# A minibinder against a CopG domain protein

The target was a bacterial protein containing a CopG-type ribbon-helix-helix domain. The binding site lay along the helices of its C-terminal portion, where aromatic and aliphatic side chains are interspersed with charged ones.

Target sequence: MEMGRTTKVVGFSVPPALEREMELVAKQERRTKSELFREMFRLYKRFRQQQDQEDEAWVMNLIREAKEEQATNPKSPDELVADLKAFAYEFSKRAKELGITGKDVNRIIYESRKRWGTA

The starting binder, a three-helix protein of 68 residues: SDDDIVDAVAEIVAEELEEAKENGESIDDALDKAAKRILGLIKEYDDDDDDLIEDVAHILKFLIRLLQ

Modelled complex:
């Protein structure tokens, strides 16, 4: 247990084979286990941030494309609703295969509103 | 109904639009937030299913166009 106001002890169980691999990697890289963990977590955070940035870019491009499509090849609201229904069947089928139900979606909508401070 | 999931997606979009209107935020900001919430929902259940993500993209495009 590390004692001090600037650090905290973190503990968790791992399979023995994983512990041996972590120890070997730490020695090979001339790092303590704590240093290795800090680097692993930093890389994990960077990986998550990269995924978030890719999702944001995907969303921004999606909105831009939709607006351009409507401006250059407008469809009536009736046509758009018909197109939406055609795609909604496949989406609903896949969502059900993943275990997403109407009750789950409503709960997630509610929790998203609170957690993300949706405006 | 068979459209329960589509209704939920539309509800997320409506929620963000209503909040943006109340707070004086742009429609683009609302759509961005809604799309991120919906994408996050799908990825929580299966982030490797590119076909499902593509279906979400198509649904969102039609909703965005309807809101023009």
């Amino acid at each position: 247990m590390e004692m001090g106001r600037t650090t905290k002890v973190v503990g968790f169980s791992v399979p023995p084979a994983l512990e041996r691999e972590m120890e070997l990697v730490a020695k090979q890289e001339r790092r303590t286990k704590s240093e290795l963990f800090r680097e692993m977590f930093r890389l994990y955070k960077r990986f998550r941030q990269q995924q978030d940035q890719e999702d944001e870019a995907w969303v921004m491009n999606l909105i831009r494309e939709a607006k351009e499509e409507q401006a250059t090849n407008p469809k009536s609201p009736d046509e758009l609703v018909a197109d939406l229904k055609a795609f909604a069947y496949e989406f609903s089928k896949r969502a059900k295969e993943l275990g997403i139900t109407g009750k789950d979606v409503n709960r997630i909508i509610y929790e998203s509103r609170k957690r993300w401070g949706t405006a | 109904s068979d459209d329960d999931i589509v209704d939920a997606v539309a509800e997320i979009v409506a929620e963000e639009l209503e909040e943006a209107k109340e707070n004086g935020e742009s429609i683009d900001d609302a759509l961005d937030k809604a799309a991120k919430r919906i994408l996050g929902l799908i990825k929580e259940y299966d982030d490797d299913d590119d076909d499902l993500i593509e279906d979400v993209a198509h649904i969102l495009k039609f909703l965005i166009r309807l809101l023009q």

All structures and binding effects described here were predicted by computation, and none was measured. Each variant was made by mutating the best design so far and was judged against it.

## The first and third binder helices

The first variant was I5L+L66D+Q68K. In binder helix 1, Ile5 touched target Phe91, Ala95 and Ile100. Near the other end, Leu66 rested against target Pro77, Leu80 and Val81, and Gln68 against target Lys67 and Gln70. The combination was computed to be strongly unfavorable, and no reliable binding pose emerged. Placing aspartate against a hydrophobic patch is a plausible cause, although that mutation was not tested alone.

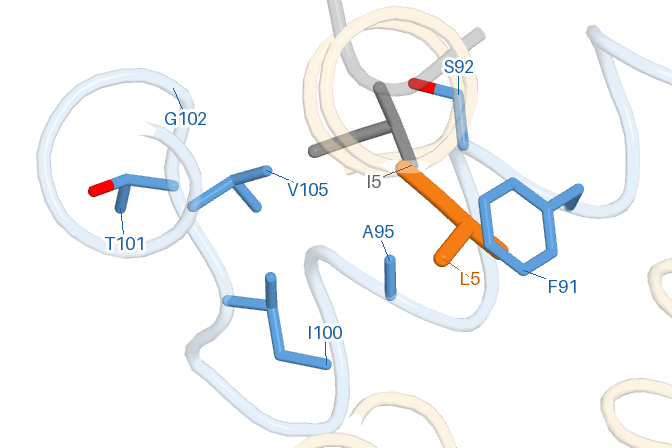
I5L laid onto the earlier pose, with the old side chain gray, the new one orange and target residues, including Phe91, Ala95 and Ile100, blue. Throughout, dashed lines are the polar contacts of just the one model drawn; the text counts only contacts that most of the models share.

R65Q replaced a helix 3 arginine that lay against target Ala66 and Leu80, formed a salt bridge with target Glu69, and hydrogen-bonded to target Gln70 and the Asn73 backbone. This was computed to be highly unfavorable. The binder could no longer be placed with confidence, perhaps because glutamine lacks the reach to span those partners.

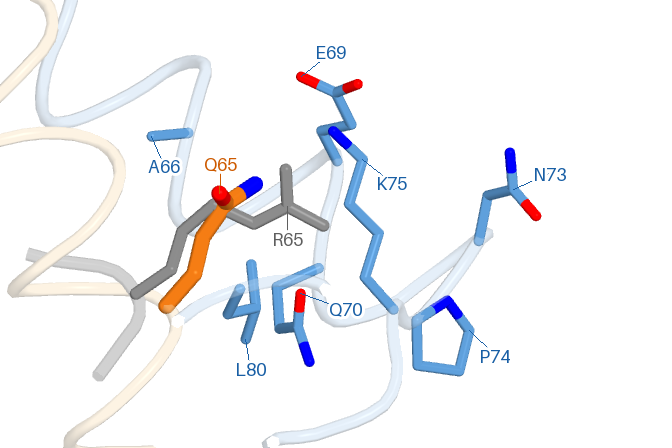
R65Q near target Glu69, Gln70, Asn73 and Leu80.

A57R enlarged a helix 3 alanine that touched target Trp58. It was computed to be favorable and was carried forward. In a shifted pose, binder Arg57 lay along target Trp58 and Leu62, hydrogen-bonded to that tryptophan's backbone and formed a salt bridge with target Glu65. Arginine probably suited this spot because its stem can cover hydrophobic surface while its tip reaches an acid.

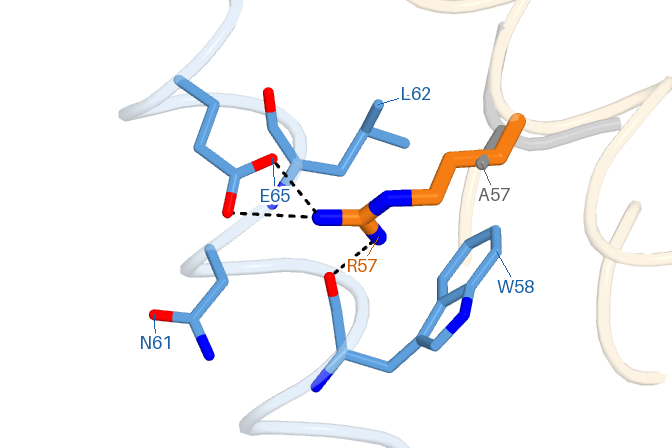
A57R near target Trp58, Leu62 and Glu65, with the old binder laid onto the new pose.

## Nonpolar helix positions and a connecting loop

I38V trimmed a helix 2 residue that had no consistent contact with the target. The effect was computed to be neutral, and the mutation was not kept. Valine found no steady partner either.

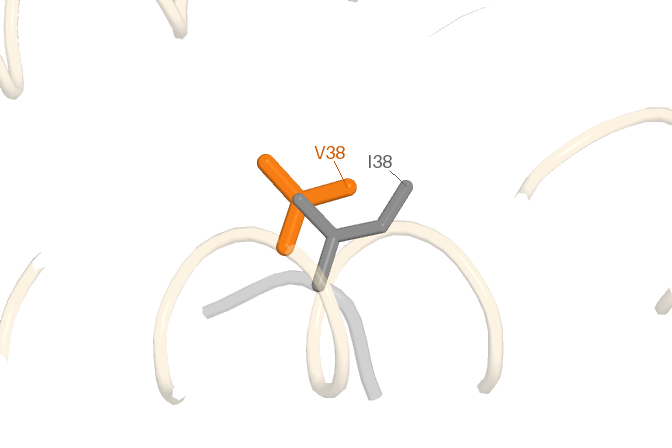
I38V, with no target residue close enough to draw.

I5F put an aromatic ring in helix 1, where Ile5 now only grazed target Phe91 and Leu98. Computed to be neutral, it was left behind. The phenylalanine made no lasting contact, so its extra bulk apparently went unused.

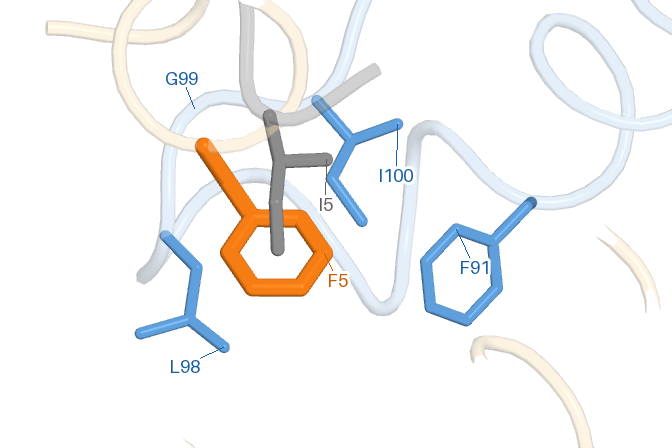
I5F near target Phe91, Leu98 and Ile100.

D46A removed an aspartate with no regular target partner from the loop between helices 2 and 3. This variant was computed to be favorable and became the best design so far. Binder Ala46 merely brushed target Leu98 and Ile100, but the pose moved. Binder Asp3, Asp4 and Val6 gained contacts with target Gly102, Ser92 and Phe91, respectively, while some helix 3 contacts were lost. Removing a charge near hydrophobic residues may have let the binder settle differently.

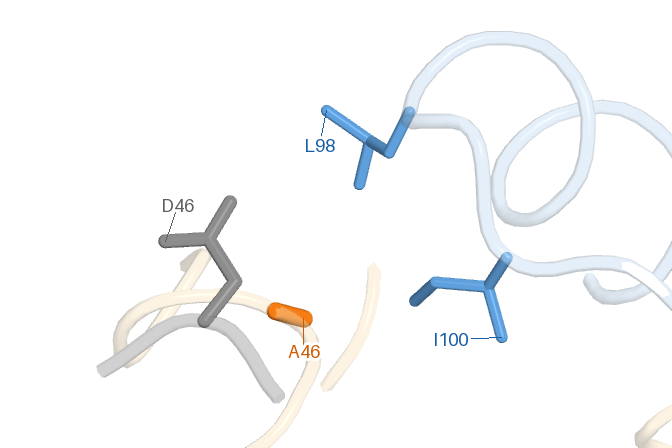
D46A near target Leu98 and Ile100, with the old binder laid onto the new pose.

I64V shortened a helix 3 side chain nestled against target Leu62, Ile63 and Ala66. The change was computed to be neutral and was not adopted. Valine lost target Leu62 but kept the other partners, which seemed sufficient.

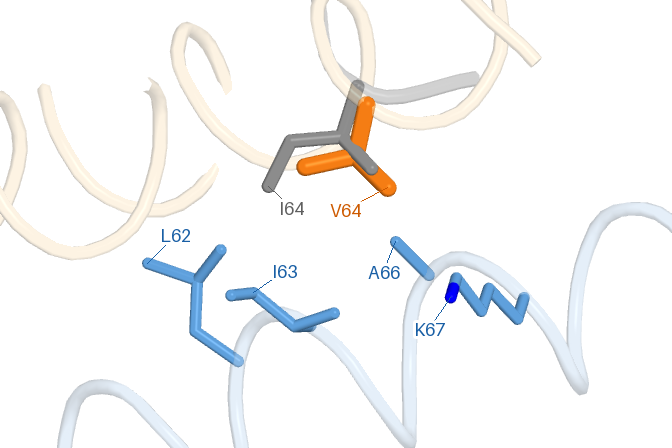
I64V beside target Leu62, Ile63 and Ala66.

In helix 1, V6A pared back a valine touching target Ala88, Phe91 and Ser92. It was computed to make little difference, and valine stayed. Alanine still reached target Phe91, suggesting that the other contacts added little.

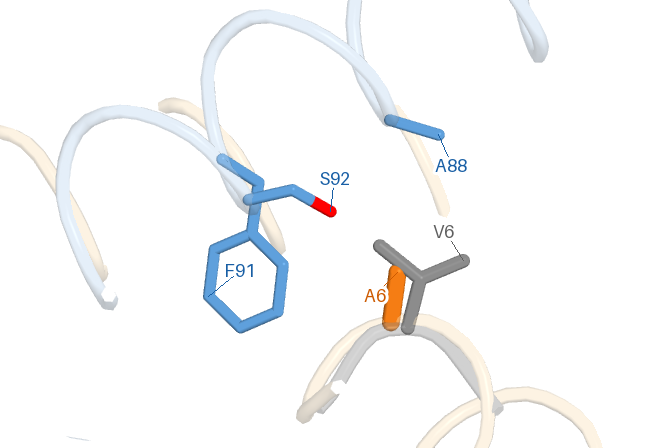
V6A beside target Ala88, Phe91 and Ser92.

## Charged contacts along the second and third helices

D28E+L41F+K61H spanned two helices. In helix 2, Asp28 formed a salt bridge with target Lys67, and Leu41 touched target Ile108. In helix 3, Lys61 lay against target Leu62 and Ala66 and paired with target Glu65 and Glu69. Together the mutations were computed to be favorable, and all were retained.

Binder Glu28 kept its salt bridge and reached target Ile63, while binder Phe41 added target Trp116. Binder His61 touched target Ala66 and Glu69 without salt bridges, and binder Arg65 lost its own bridge to that glutamate. Added nonpolar contact may have outweighed the lost ion pairs, but no single mutation can be credited.

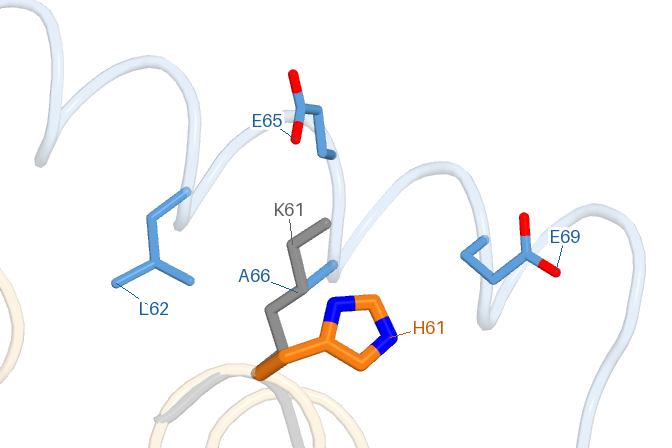
K61H beside target Leu62, Glu65, Ala66 and Glu69.

Next came E11D+R37Q+L39M. Glu11 in binder helix 1 touched target Ile109, and Leu39 in helix 2 touched target Asp55 and Trp58. Binder Arg37, also in helix 2, hydrogen-bonded to target Ser112 and the Ile109 backbone while lying against target Arg113 and Trp116. The set was computed to be unfavorable. Binder Asp11 lost its contact, Met39 retained only target Trp58, and Gln37 was left with a hydrogen bond to target Arg113. The shortened side chains probably engaged the target's last helix less well.

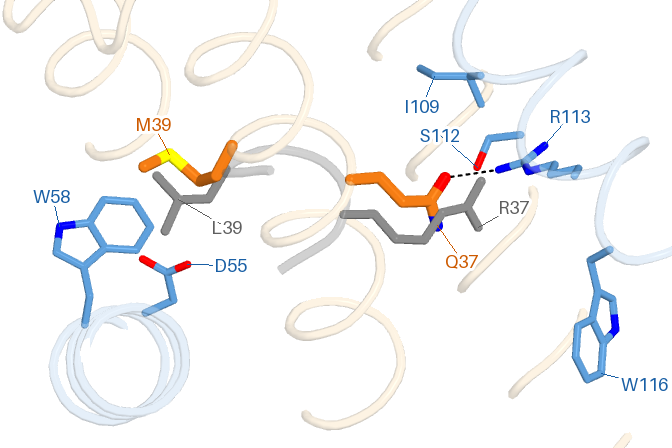
R37Q and L39M with target Asp55, Trp58, Ser112, Arg113 and Trp116.

A46D+D55A+R57A combined two reversions with a new helix 3 mutation. Binder Ala46 skimmed target Ile100, Asp55 touched target Glu90 and Phe91 and paired with target Arg94, and Arg57 engaged target Trp58, Leu62 and Glu65. The result was computed to be strongly unfavorable. The restored aspartate had no steady partner, and the new alanines kept only target Phe91 and Trp58, losing the salt bridges. Undoing earlier gains probably contributed, which leaves the cost of D55A unknown.

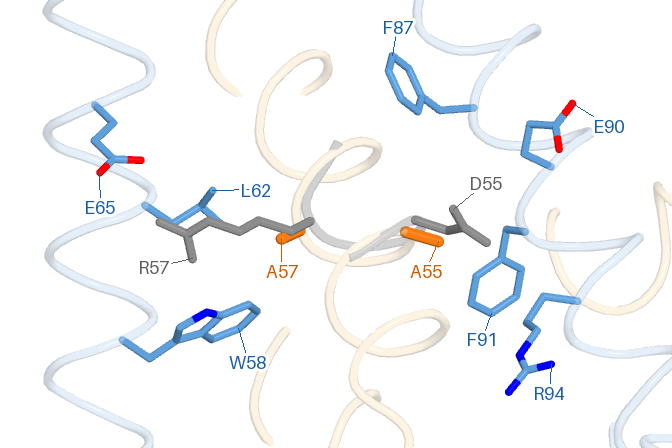
R57A and D55A with target Trp58, Glu65, Phe91 and Arg94.

D3P+E28K+R65L altered binder Asp3, beside target Gly102; binder Glu28, against target Ile63 and Lys67; and binder Arg65, still hydrogen-bonded to target Gln70 and Asn73. This variant was computed to be unfavorable. Proline preserved its contact, and lysine switched the salt bridge to target Glu56. Leucine touched target Ala66, Gln70 and Leu80 but could not supply arginine's hydrogen bonds, one possible source of the loss.

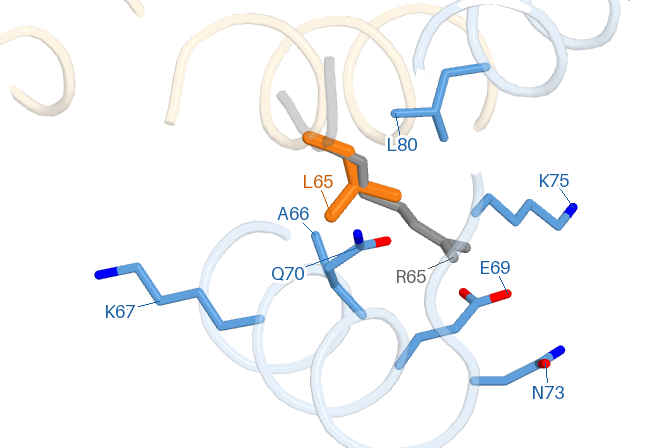
R65L beside target Ala66, Gln70, Asn73 and Leu80.

R37E reversed the charge of the binder arginine that hydrogen-bonded to target Ile109 and Ser112, close to the likewise positive target Arg113. The reversal was computed to be unfavorable. Glutamate did form a salt bridge with target Arg113, but gave up the hydrogen bonds and the contact with target Trp116. Those interactions seemingly mattered more than relieving the repulsion.

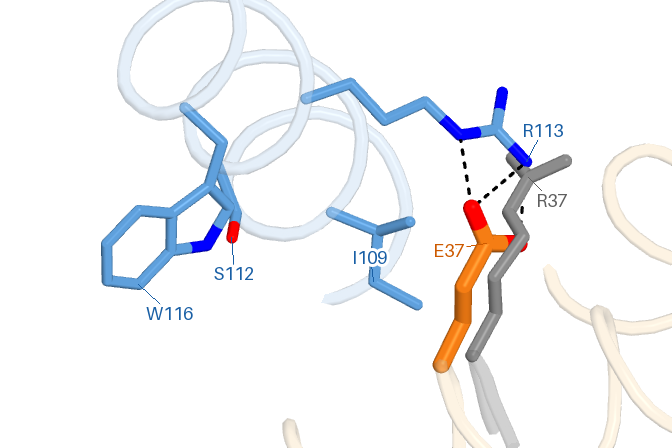
R37E beside target Ile109, Ser112, Arg113 and Trp116.

## The target surface from Leu84 to Arg113

L63F enlarged a helix 3 leucine in marginal contact with target Leu84. It was computed to be unfavorable, even though the ring made fuller contact there. Elsewhere, binder Asp4, Ile5 and Ile42 lost contacts, so the added bulk may have disturbed the wider fit.

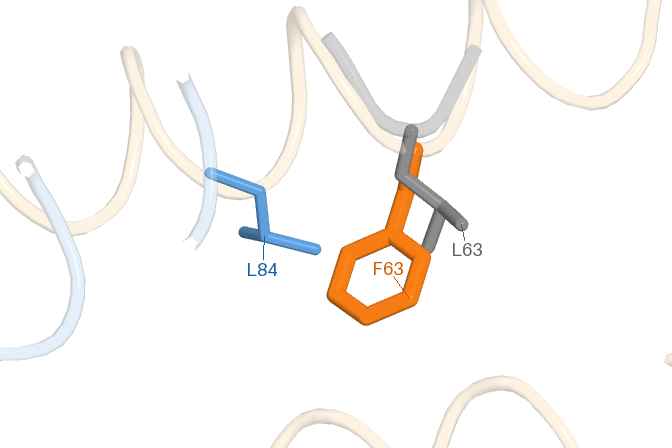
L63F beside target Leu84.

H61Q+F62K+R65K fell entirely within helix 3. Binder His61 touched target Ala66 and Glu69, Phe62 sat against target Asp83, Leu84 and Phe87, and Arg65 hydrogen-bonded to target Gln70 and Asn73. The trio was computed to be very unfavorable and yielded no dependable pose. A charge on a largely hydrophobic patch, the loss of arginine's hydrogen-bonding tip, or both could be responsible.

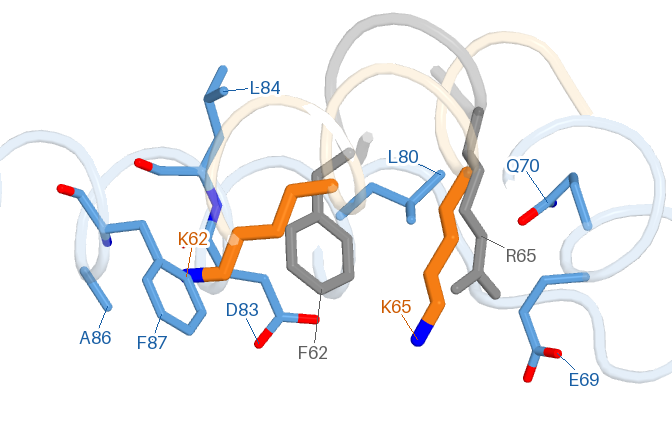
R65K and F62K laid onto the earlier pose, near target Gln70, Leu80, Leu84 and Phe87.

I12V+R37K+L52M changed one residue in each helix. Binder Ile12 lightly touched target Ile108, Ile109 and Ser112, Arg37 held its network around target Ser112, and Leu52 met target Phe91, Arg94 and Ala95. These conservative mutations were computed to be unfavorable together. Valine rested on target Ile109 and methionine added target Leu98, but lysine only grazed target Arg113. As with the other replacements at binder position 37, losing arginine's particular hydrogen bonds is a likely explanation.

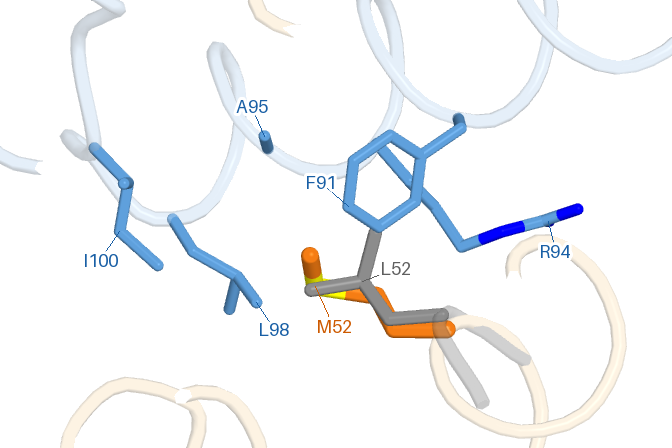
L52M beside target Phe91, Arg94, Ala95 and Leu98.

D51E lengthened a helix 3 acid that touched target Arg94. The outcome was computed to be neutral, so aspartate remained. Glutamate gained a salt bridge with that arginine, but such pairs often contribute little when water competes for them.

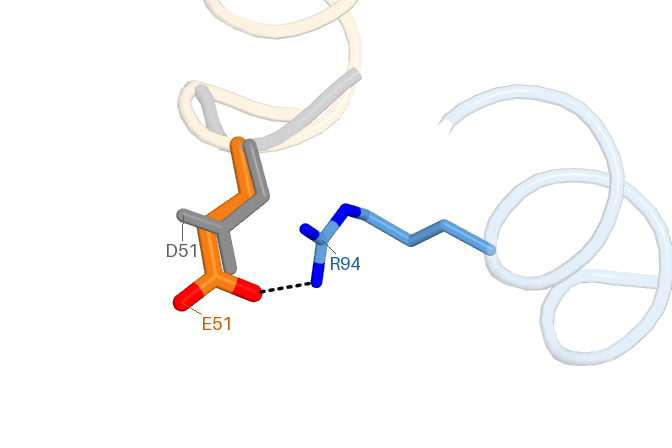
D51E beside target Arg94.

A8F replaced a helix 1 alanine that scarcely reached target Val105, Ile108 and Ile109. It was computed to be neutral and was not kept. The ring settled against target Phe91, Val105 and Ile108, but neighboring binder residues both gained and lost contacts, perhaps cancelling any benefit.

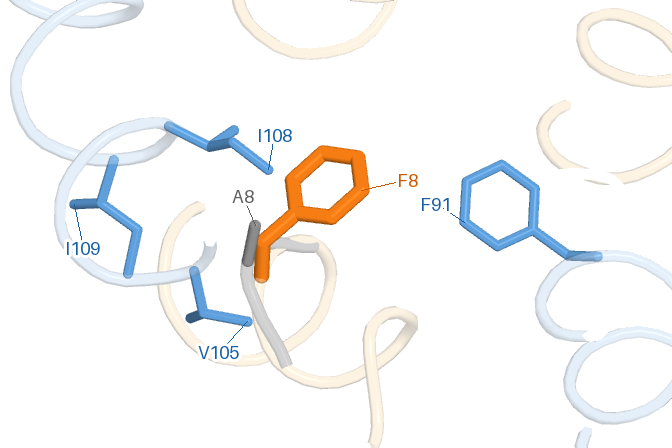
A8F beside target Phe91, Val105, Ile108 and Ile109.

V56N put an amide in helix 3 where valine rested against target Phe91. This was computed to be strongly unfavorable. Asparagine made only glancing contact with target Glu90 and Phe91. A polar group was probably costly to shield from water beside the aromatic ring.

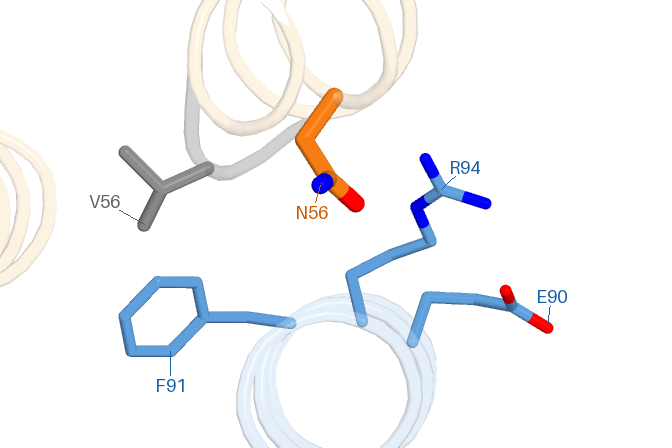
V56N near target Glu90, Phe91 and Arg94, with the old binder laid onto the new pose.

## The interface as a whole

The best design overall carried D28E+L41F+D46A+A57R+K61H. It was computed to be far more favorable than the start, with a confidently predicted interface.

Its sequence: SDDDIVDAVAEIVAEELEEAKENGESIEDALDKAAKRILGFIKEYADDDDDLIEDVRHILHFLIRLLQ

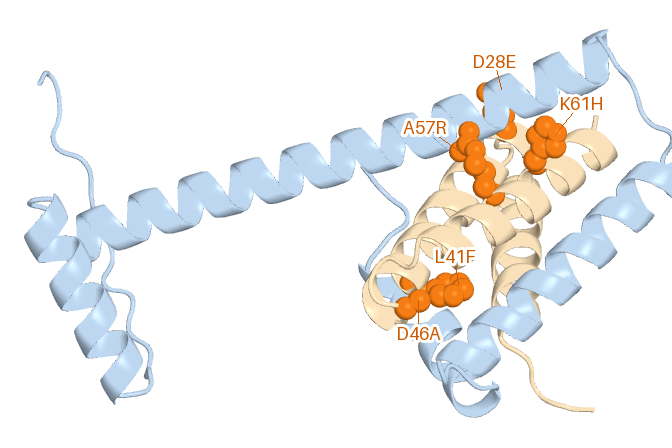
The final complex, with the target pale blue, the binder pale orange and side chains that differ from the start as orange spheres.

The predictions favor a nonpolar face on binder helix 3, with Leu52, Val56, Ile59, Phe62 and Leu66 covering the target's hydrophobic stretch from Pro77 to Ala95. Of these, only position 56 was tested alone. They also favor arginine at binder positions 37, 57 and 65, where a long side chain can both lie against the target and hydrogen-bond to its backbone. Alanine was preferred to aspartate at binder position 46, and binder Glu28, Phe41 and His61 were favored as a set.

The same predictions argue against a polar residue at binder position 56, extra bulk at 63, replacement of those arginines and, less certainly, charges at 62 or 66. An added salt bridge or aromatic contact did not by itself ensure better predicted binding.